# Reading a nanobody interface with an S4 domain protein

The starting design was a 118-residue nanobody (VHH) directed at an RNA-binding S4 domain protein from the Terrabacteria group. Every structure and binding outcome described here was computed, and none was measured.

Target sequence: MSQNLDNSSNRSFIKLDQFLKWQGLVQTGGEAKLRIKAGEILVNGEVETRRGRKLVSGDIVTVANLAYKVELN

Starting nanobody: EVQLVESGGGLVQPGRSLTLSCAASGFTVSTYLMGWYRQAPGKQRELVAAITIGQAVAADSVKGRFTISRDNAKNSIYLQMNSLRPEDTALYYCARITTRRRGVDLVWGQGTQVTVSS

Co-folded model of the target and the binder:
Amino acid sequence: MSQNLDNSSNRSFIKLDQFLKWQGLVQTGGEAKLRIKAGEILVNGEVETRRGRKLVSGDIVTVANLAYKVELN
Amino acid sequence: EVQLVESGGGLVQPGRSLTLSCAASGFTVSTYLMGWYRQAPGKQRELVAAITIGQAVAADSVKGRFTISRDNAKNSIYLQMNSLRPEDTALYYCARITTRRRGVDLVWGQGTQVTVSS
Repeated sequence: MSQNLDNSSNRSFIKLDQFLKWQGLVQTGGEAKLRIKAGEILVNGEVETRRGRKLVSGDIVTVANLAYKVELN
Repeated sequence: EVQLVESGGGLVQPGRSLTLSCAASGFTVSTYLMGWYRQAPGKQRELVAAITIGQAVAADSVKGRFTISRDNAKNSIYLQMNSLRPEDTALYYCARITTRRRGVDLVWGQGTQVTVSS
């Protein structure tokens, strides 16, 4: 199980399924997985089917006919 | 028939500006997620900017330099490109983006070439 404490010169990230939950776009990780695997989500304009896709600040997620820019601390 | 027609591309010097236009027919741009993509030689097509009813976003590679906008009366979207750099050289496409149950539907225009060179 990986730690996400990579805070040197590398950027923080959030996984795509976590991002969808955080934005309130899905209620559960299972729902996130289903919608991601079904090809309903774009990351930076390309269909993304990996629920664990790492998103960094500046990435653009398209879902539910809206575009969300990822903003991490 | 749904159509997207891009225009406004050309050859420009670094540091200059261009405005790309995309005229839509067969649908109303204000009710859809619209985007500009670009494809540089040998690279995959990438999203540059997107606009929907409530917001516009731009990729970090062009943040602060490119602005997407919409004119509902002309059923058109635009890309204002400032401080152009050689790496912005690409074929620029307007797209209608629809996320649907079990997929995404993309409708493209033909593209307009932007070349930034001394």

Residues are numbered sequentially along each chain, without an antibody numbering scheme. The nanobody lay across a surface made mostly of strands and loops. Its framework residues Y37 and L47 met the target loop around G45, while its D60 formed a salt bridge with target K69. CDR1 and CDR2 covered target residues between I60 and K69, and CDR3 reached both the target's A64–N65 loop and the region around E40.

Each mutant was compared with the reference, meaning the best design up to that point.

## 1. T52K

Binder T52, in CDR2, rested against target L66. Replacing it with lysine was predicted to be strongly beneficial, and this mutant became the reference.

K52 kept the L66 contact and added a hydrogen bond to the backbone of target N65. Nearby, binder L33 traded target T62 for A67, and binder Q55 lost its bond to the A67 backbone. Lysine probably suited the site because its long hydrocarbon stem could lie along the leucine while its amine reached a backbone carbonyl.

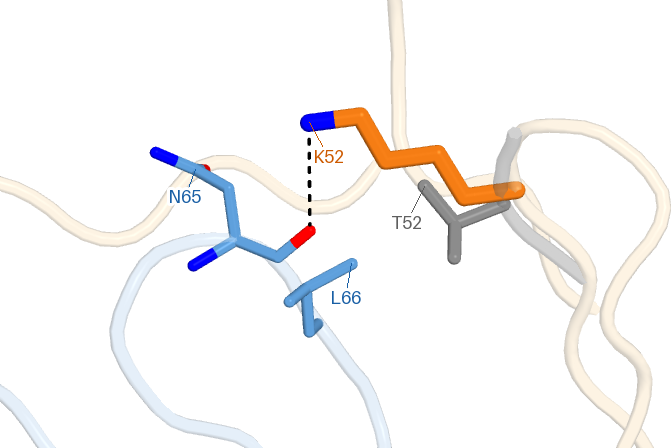
T52K is shown beside target N65 and L66, with the old side chain in gray, the new one in orange and target residues in blue. The close-ups each come from a single predicted structure, whose polar contacts are dashed; the text goes by what most predictions agree on, which may be fewer bonds.

## 2. A58Y

The backbone of binder A58, in CDR2, formed a hydrogen bond to target K69. Tyrosine here was predicted to be strongly deleterious, so alanine stayed.

The mutant could not be placed reliably on the target, leaving no new contacts to interpret. A large ring may have prevented the close approach that the backbone bond required.

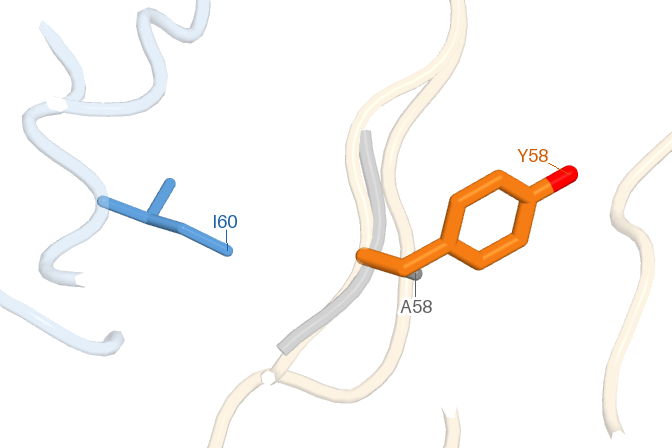
A58Y is shown with target I60.

## 3. T99I

In CDR3, binder T99 lay against target T62 and V63 and donated or accepted several hydrogen bonds. Its hydroxyl engaged the backbones of target A64 and N65 and the N65 side chain, and its own backbone also bonded to N65. The edit to isoleucine was predicted to be highly deleterious and was dropped.

No dependable binding arrangement emerged. Isoleucine branches like threonine but is larger and lacks the hydroxyl, suggesting that branching alone was insufficient.

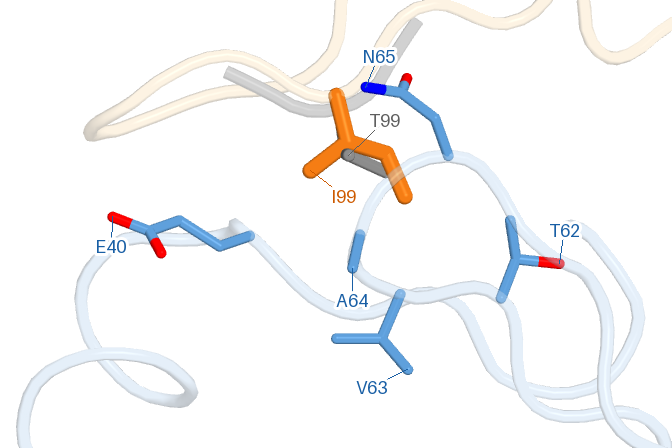
T99I appears among target E40, T62, V63, A64 and N65.

## 4. T99S

Serine removed only the methyl group of binder T99, retaining the hydroxyl that bonded to target A64 and N65. The predicted effect was strongly deleterious, and the reference kept threonine.

S99 held the bonds involving backbone atoms, but the side-chain bond to N65 disappeared, and its packing shifted from target T62 and V63 to A64 and N65. Binder V104 also lost contact with target V47. Threonine's methyl may have helped to fill the site and orient the hydroxyl.

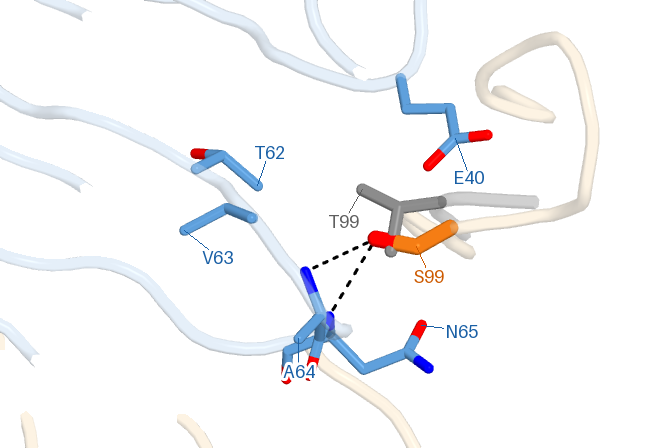
Target E40 and T62 through N65 are drawn around T99S.

## 5. R102G

In the reference, binder R102 of CDR3 only grazed target A38 and E40. Glycine was predicted to be beneficial, and the edit was carried forward alongside T52K.

The G102 backbone formed a hydrogen bond to E40, as the arginine backbone had in the starting design. Binder V104 lost target V47 here too, so that contact seemed dispensable. Arginine near glutamate can look attractive, but this pair had formed no salt bridge. Glycine's flexibility may have let the loop settle more comfortably.

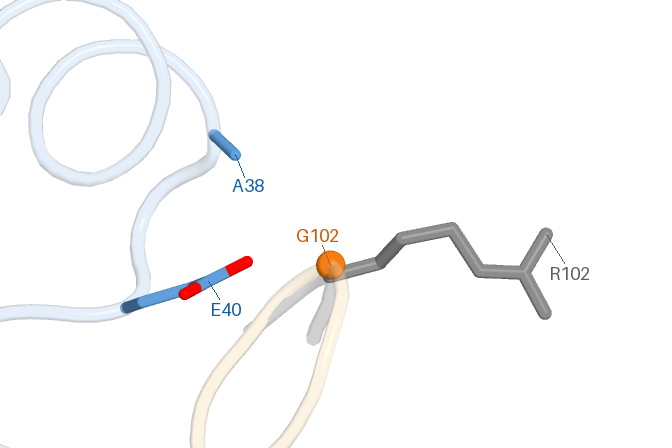
R102G is shown next to target A38 and E40.

## 6. T99K

Binder T99 still bonded to target A64 and N65 in the new reference, though it no longer packed against T62 and V63. Lysine in its place was predicted to be severely deleterious and was not kept.

The modelled complex was too uncertain to read. Lysine can donate hydrogen bonds, but its amine probably sat too far from the backbone to replace threonine's hydroxyl.

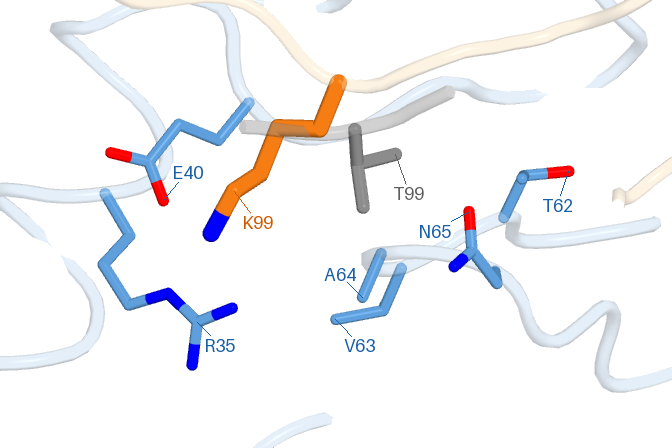
T99K is drawn with target R35, E40 and T62 through N65.

## 7. T99A

Alanine shortened binder T99, removing the group that bonded to target A64 and N65. This edit was predicted to be strongly deleterious, leaving the reference unchanged.

The nanobody had no trustworthy placement. Since alanine is smaller than threonine, crowding was an unlikely cause, and the missing polar contacts offered a more plausible one.

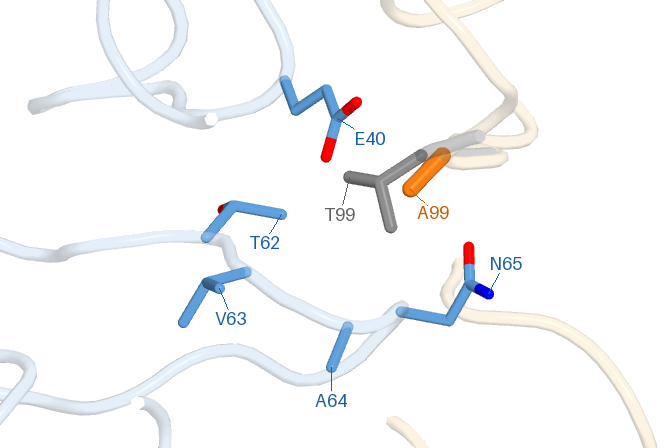
T99A is shown near target E40, T62, V63, A64 and N65.

## 8. G102N

Binder G102, whose backbone bonded to target E40, was changed to asparagine. The prediction was strongly deleterious, and glycine remained.

N102 made the same backbone bond, so the contacts did not explain the result. One possibility is that the loop preferred a shape more easily reached by glycine than by asparagine or arginine.

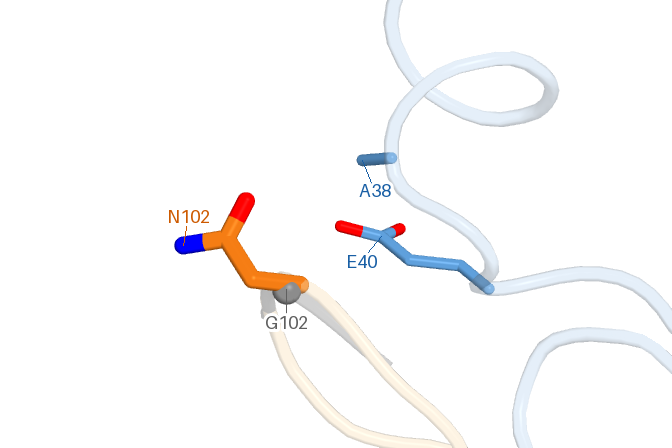
G102N appears beside target A38 and E40.

## 9. I53A

Binder I53, in CDR2, had no consistent contact with the target. Trimming it to alanine was predicted to be beneficial, making T52K+I53A+R102G the reference.

A53 likewise made no lasting contact, and binder V57 lost its packing against target K69. Neither observation accounted for the gain. An indirect effect on CDR2, perhaps on the neighboring K52, was conceivable.

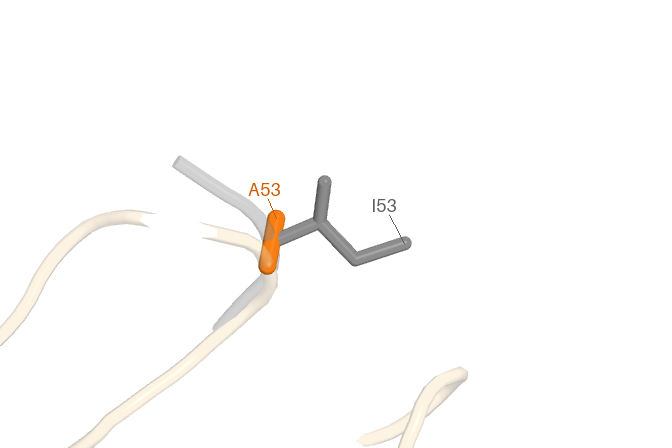
I53A is shown with no target residue near enough to be drawn.

## 10. T99L

Leucine replaced binder T99, the hydrogen-bonding partner of target A64 and N65. It was predicted to be highly deleterious and was set aside.

As with isoleucine, no reliable complex resulted. Moving the hydrocarbon branch outward did not help, consistent with a site that needed a compact polar group.

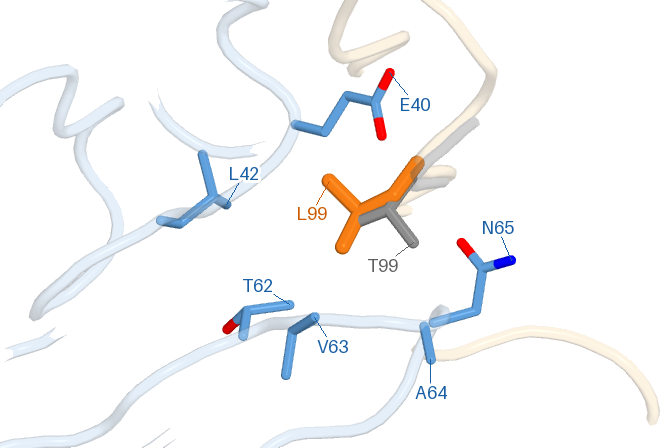
T99L is drawn among target E40, L42 and T62 through N65.

## 11. G103D

Binder G103, in CDR3, made only light contact with target A38, G39 and E40. Aspartate was predicted to be deleterious, so the reference stood.

D103 brushed the same residues without adding a bond. Elsewhere, binder T99 and V104 gained packing against target T62 and V47, respectively, while binder L47 lost target G45. A negative charge near E40 may have been unfavorable, or the loop may have needed glycine's freedom.

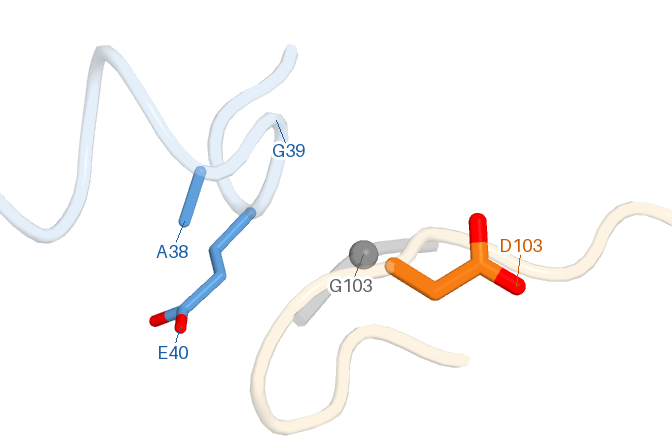
G103D is shown with target A38, G39 and E40.

## 12. K52S

Binder K52 lay along target L66 and bonded to the N65 backbone. Shortening it to serine had a deleterious predicted effect, and lysine was retained.

S52 scarcely reached either residue. Binder L33 also lost target A67, although binder L47 gained target N44. Serine was probably too short to reproduce either of lysine's interactions.

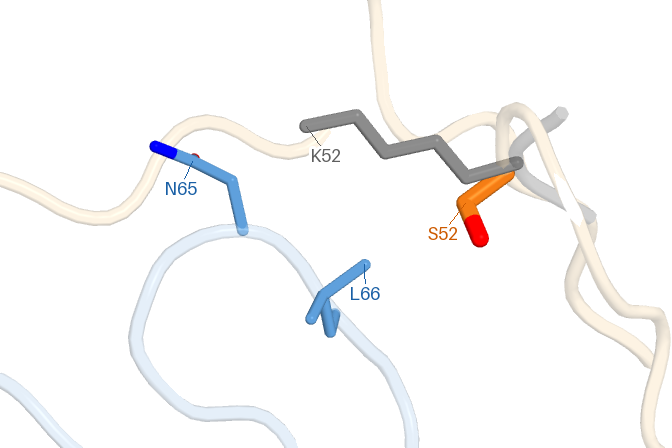
K52S appears next to target N65 and L66.

## 13. K52Y

Tyrosine put an aromatic ring where binder K52 had contacted target N65 and L66. The mutant was predicted to be strongly deleterious and was discarded.

The nanobody adopted a different orientation, with Y52 against target G58, I60 and K69. These contacts therefore belonged to a rearranged interface. The rigid ring may have fitted poorly where the slender, flexible lysine had lain.

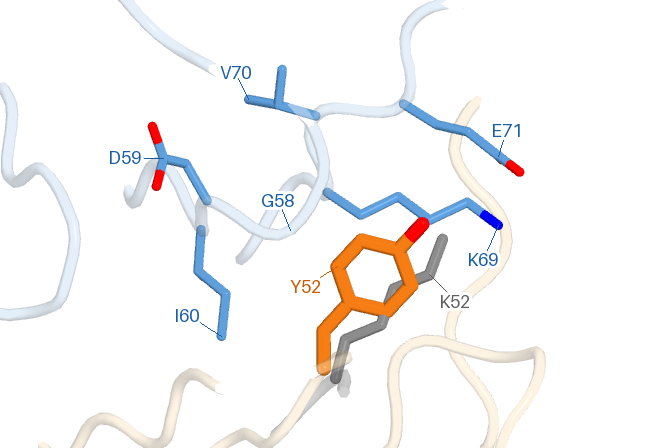
K52Y is shown with the old binder laid onto the new pose, near target G58, D59, I60, K69, V70 and E71.

## 14. L33Y

Binder L33, in CDR1, nestled against target N65, L66 and A67. Enlarging it to tyrosine was predicted to be severely deleterious, and leucine stayed.

The nanobody's position became uncertain, so any explanation was tentative. The patch may have had too little room for the ring and its hydroxyl.

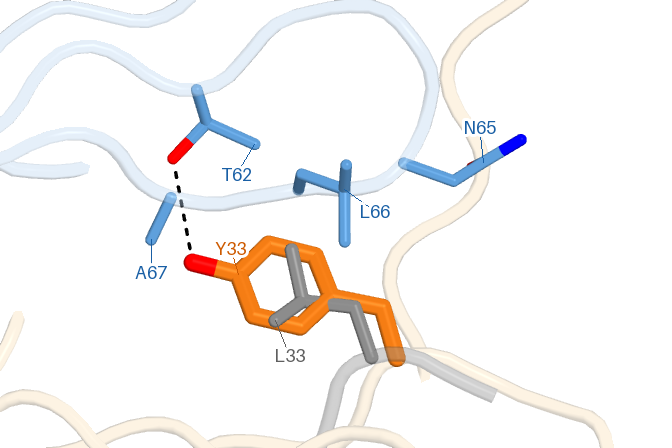
L33Y is drawn with target T62, N65, L66 and A67.

## 15. L33V

Valine kept binder position 33 hydrophobic but shortened the side chain that had touched target N65, L66 and A67. A strongly deleterious effect was predicted, and the edit was not carried forward.

V33 contacted N65 and L66 but missed A67, and binder K52 lost its packing on L66. New contacts from binder L47, V57 and T99 to target N44, K69 and T62, respectively, did not compensate. Together with L33Y, this suggested that the patch selected for leucine's particular size and shape.

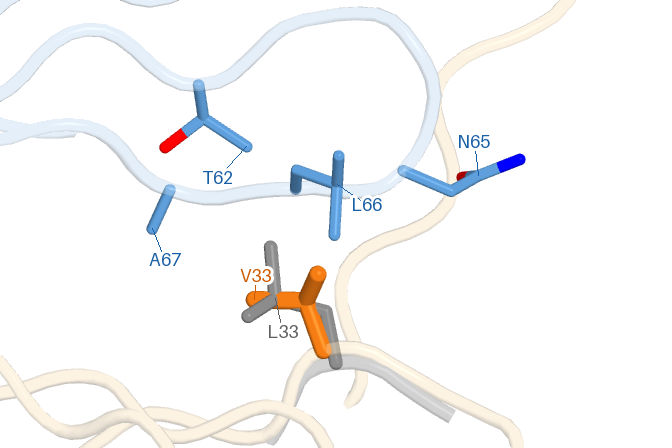
Target T62, N65, L66 and A67 are shown around L33V.

## 16. R101H

Binder R101, in CDR3, had only glancing contact with target E40. Histidine was predicted to be neutral, and the reference was unchanged.

H101 remained just as peripheral. Neither side chain appeared to contribute much to the interface.

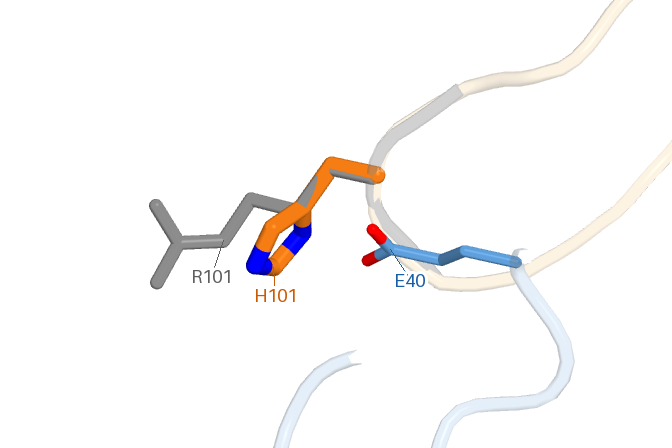
R101H is shown beside target E40.

## The resulting design and the target's preferences

The best design was T52K+I53A+R102G. Together these edits were predicted to be strongly beneficial relative to the start, and the interface was modelled with confidence.

Final nanobody: EVQLVESGGGLVQPGRSLTLSCAASGFTVSTYLMGWYRQAPGKQRELVAAIKAGQAVAADSVKGRFTISRDNAKNSIYLQMNSLRPEDTALYYCARITTRRGGVDLVWGQGTQVTVSS

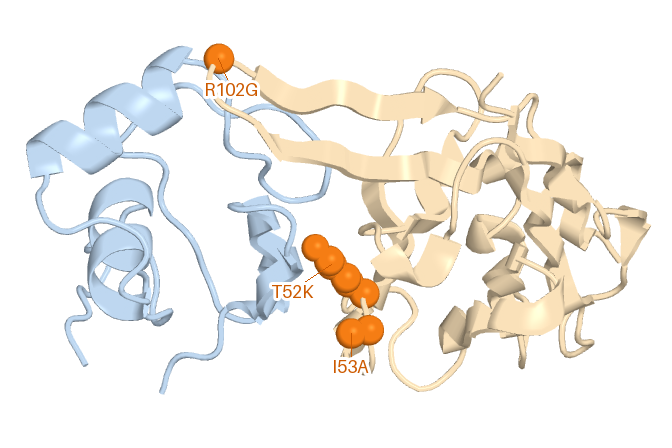
The whole final complex is shown with the target in pale blue, the binder in pale orange and the side chains that differ from the start as orange spheres.

The predictions favored a close fit around target A64 through A67, carried by three binder positions. Position 99 needed threonine, probably for its well-placed hydroxyl, and even serine fared much worse. Position 33 favored leucine over both a shorter and an aromatic side chain. Position 52 favored lysine, long and flexible enough to lie on target L66 and reach the N65 backbone.

Near target E40, the predictions favored glycine at binder positions 102 and 103, disfavoring arginine or asparagine at the former and aspartate at the latter, while position 101 tolerated histidine. In CDR2, alanine was preferred to isoleucine at 53 and to tyrosine at 58. Binder Y37, L47, V57, D60 and V104 supplied further contacts but were never varied. Overall, the predictions favored keeping binder L33, K52 and T99 intact and avoiding added bulk where the binder's backbone met the target.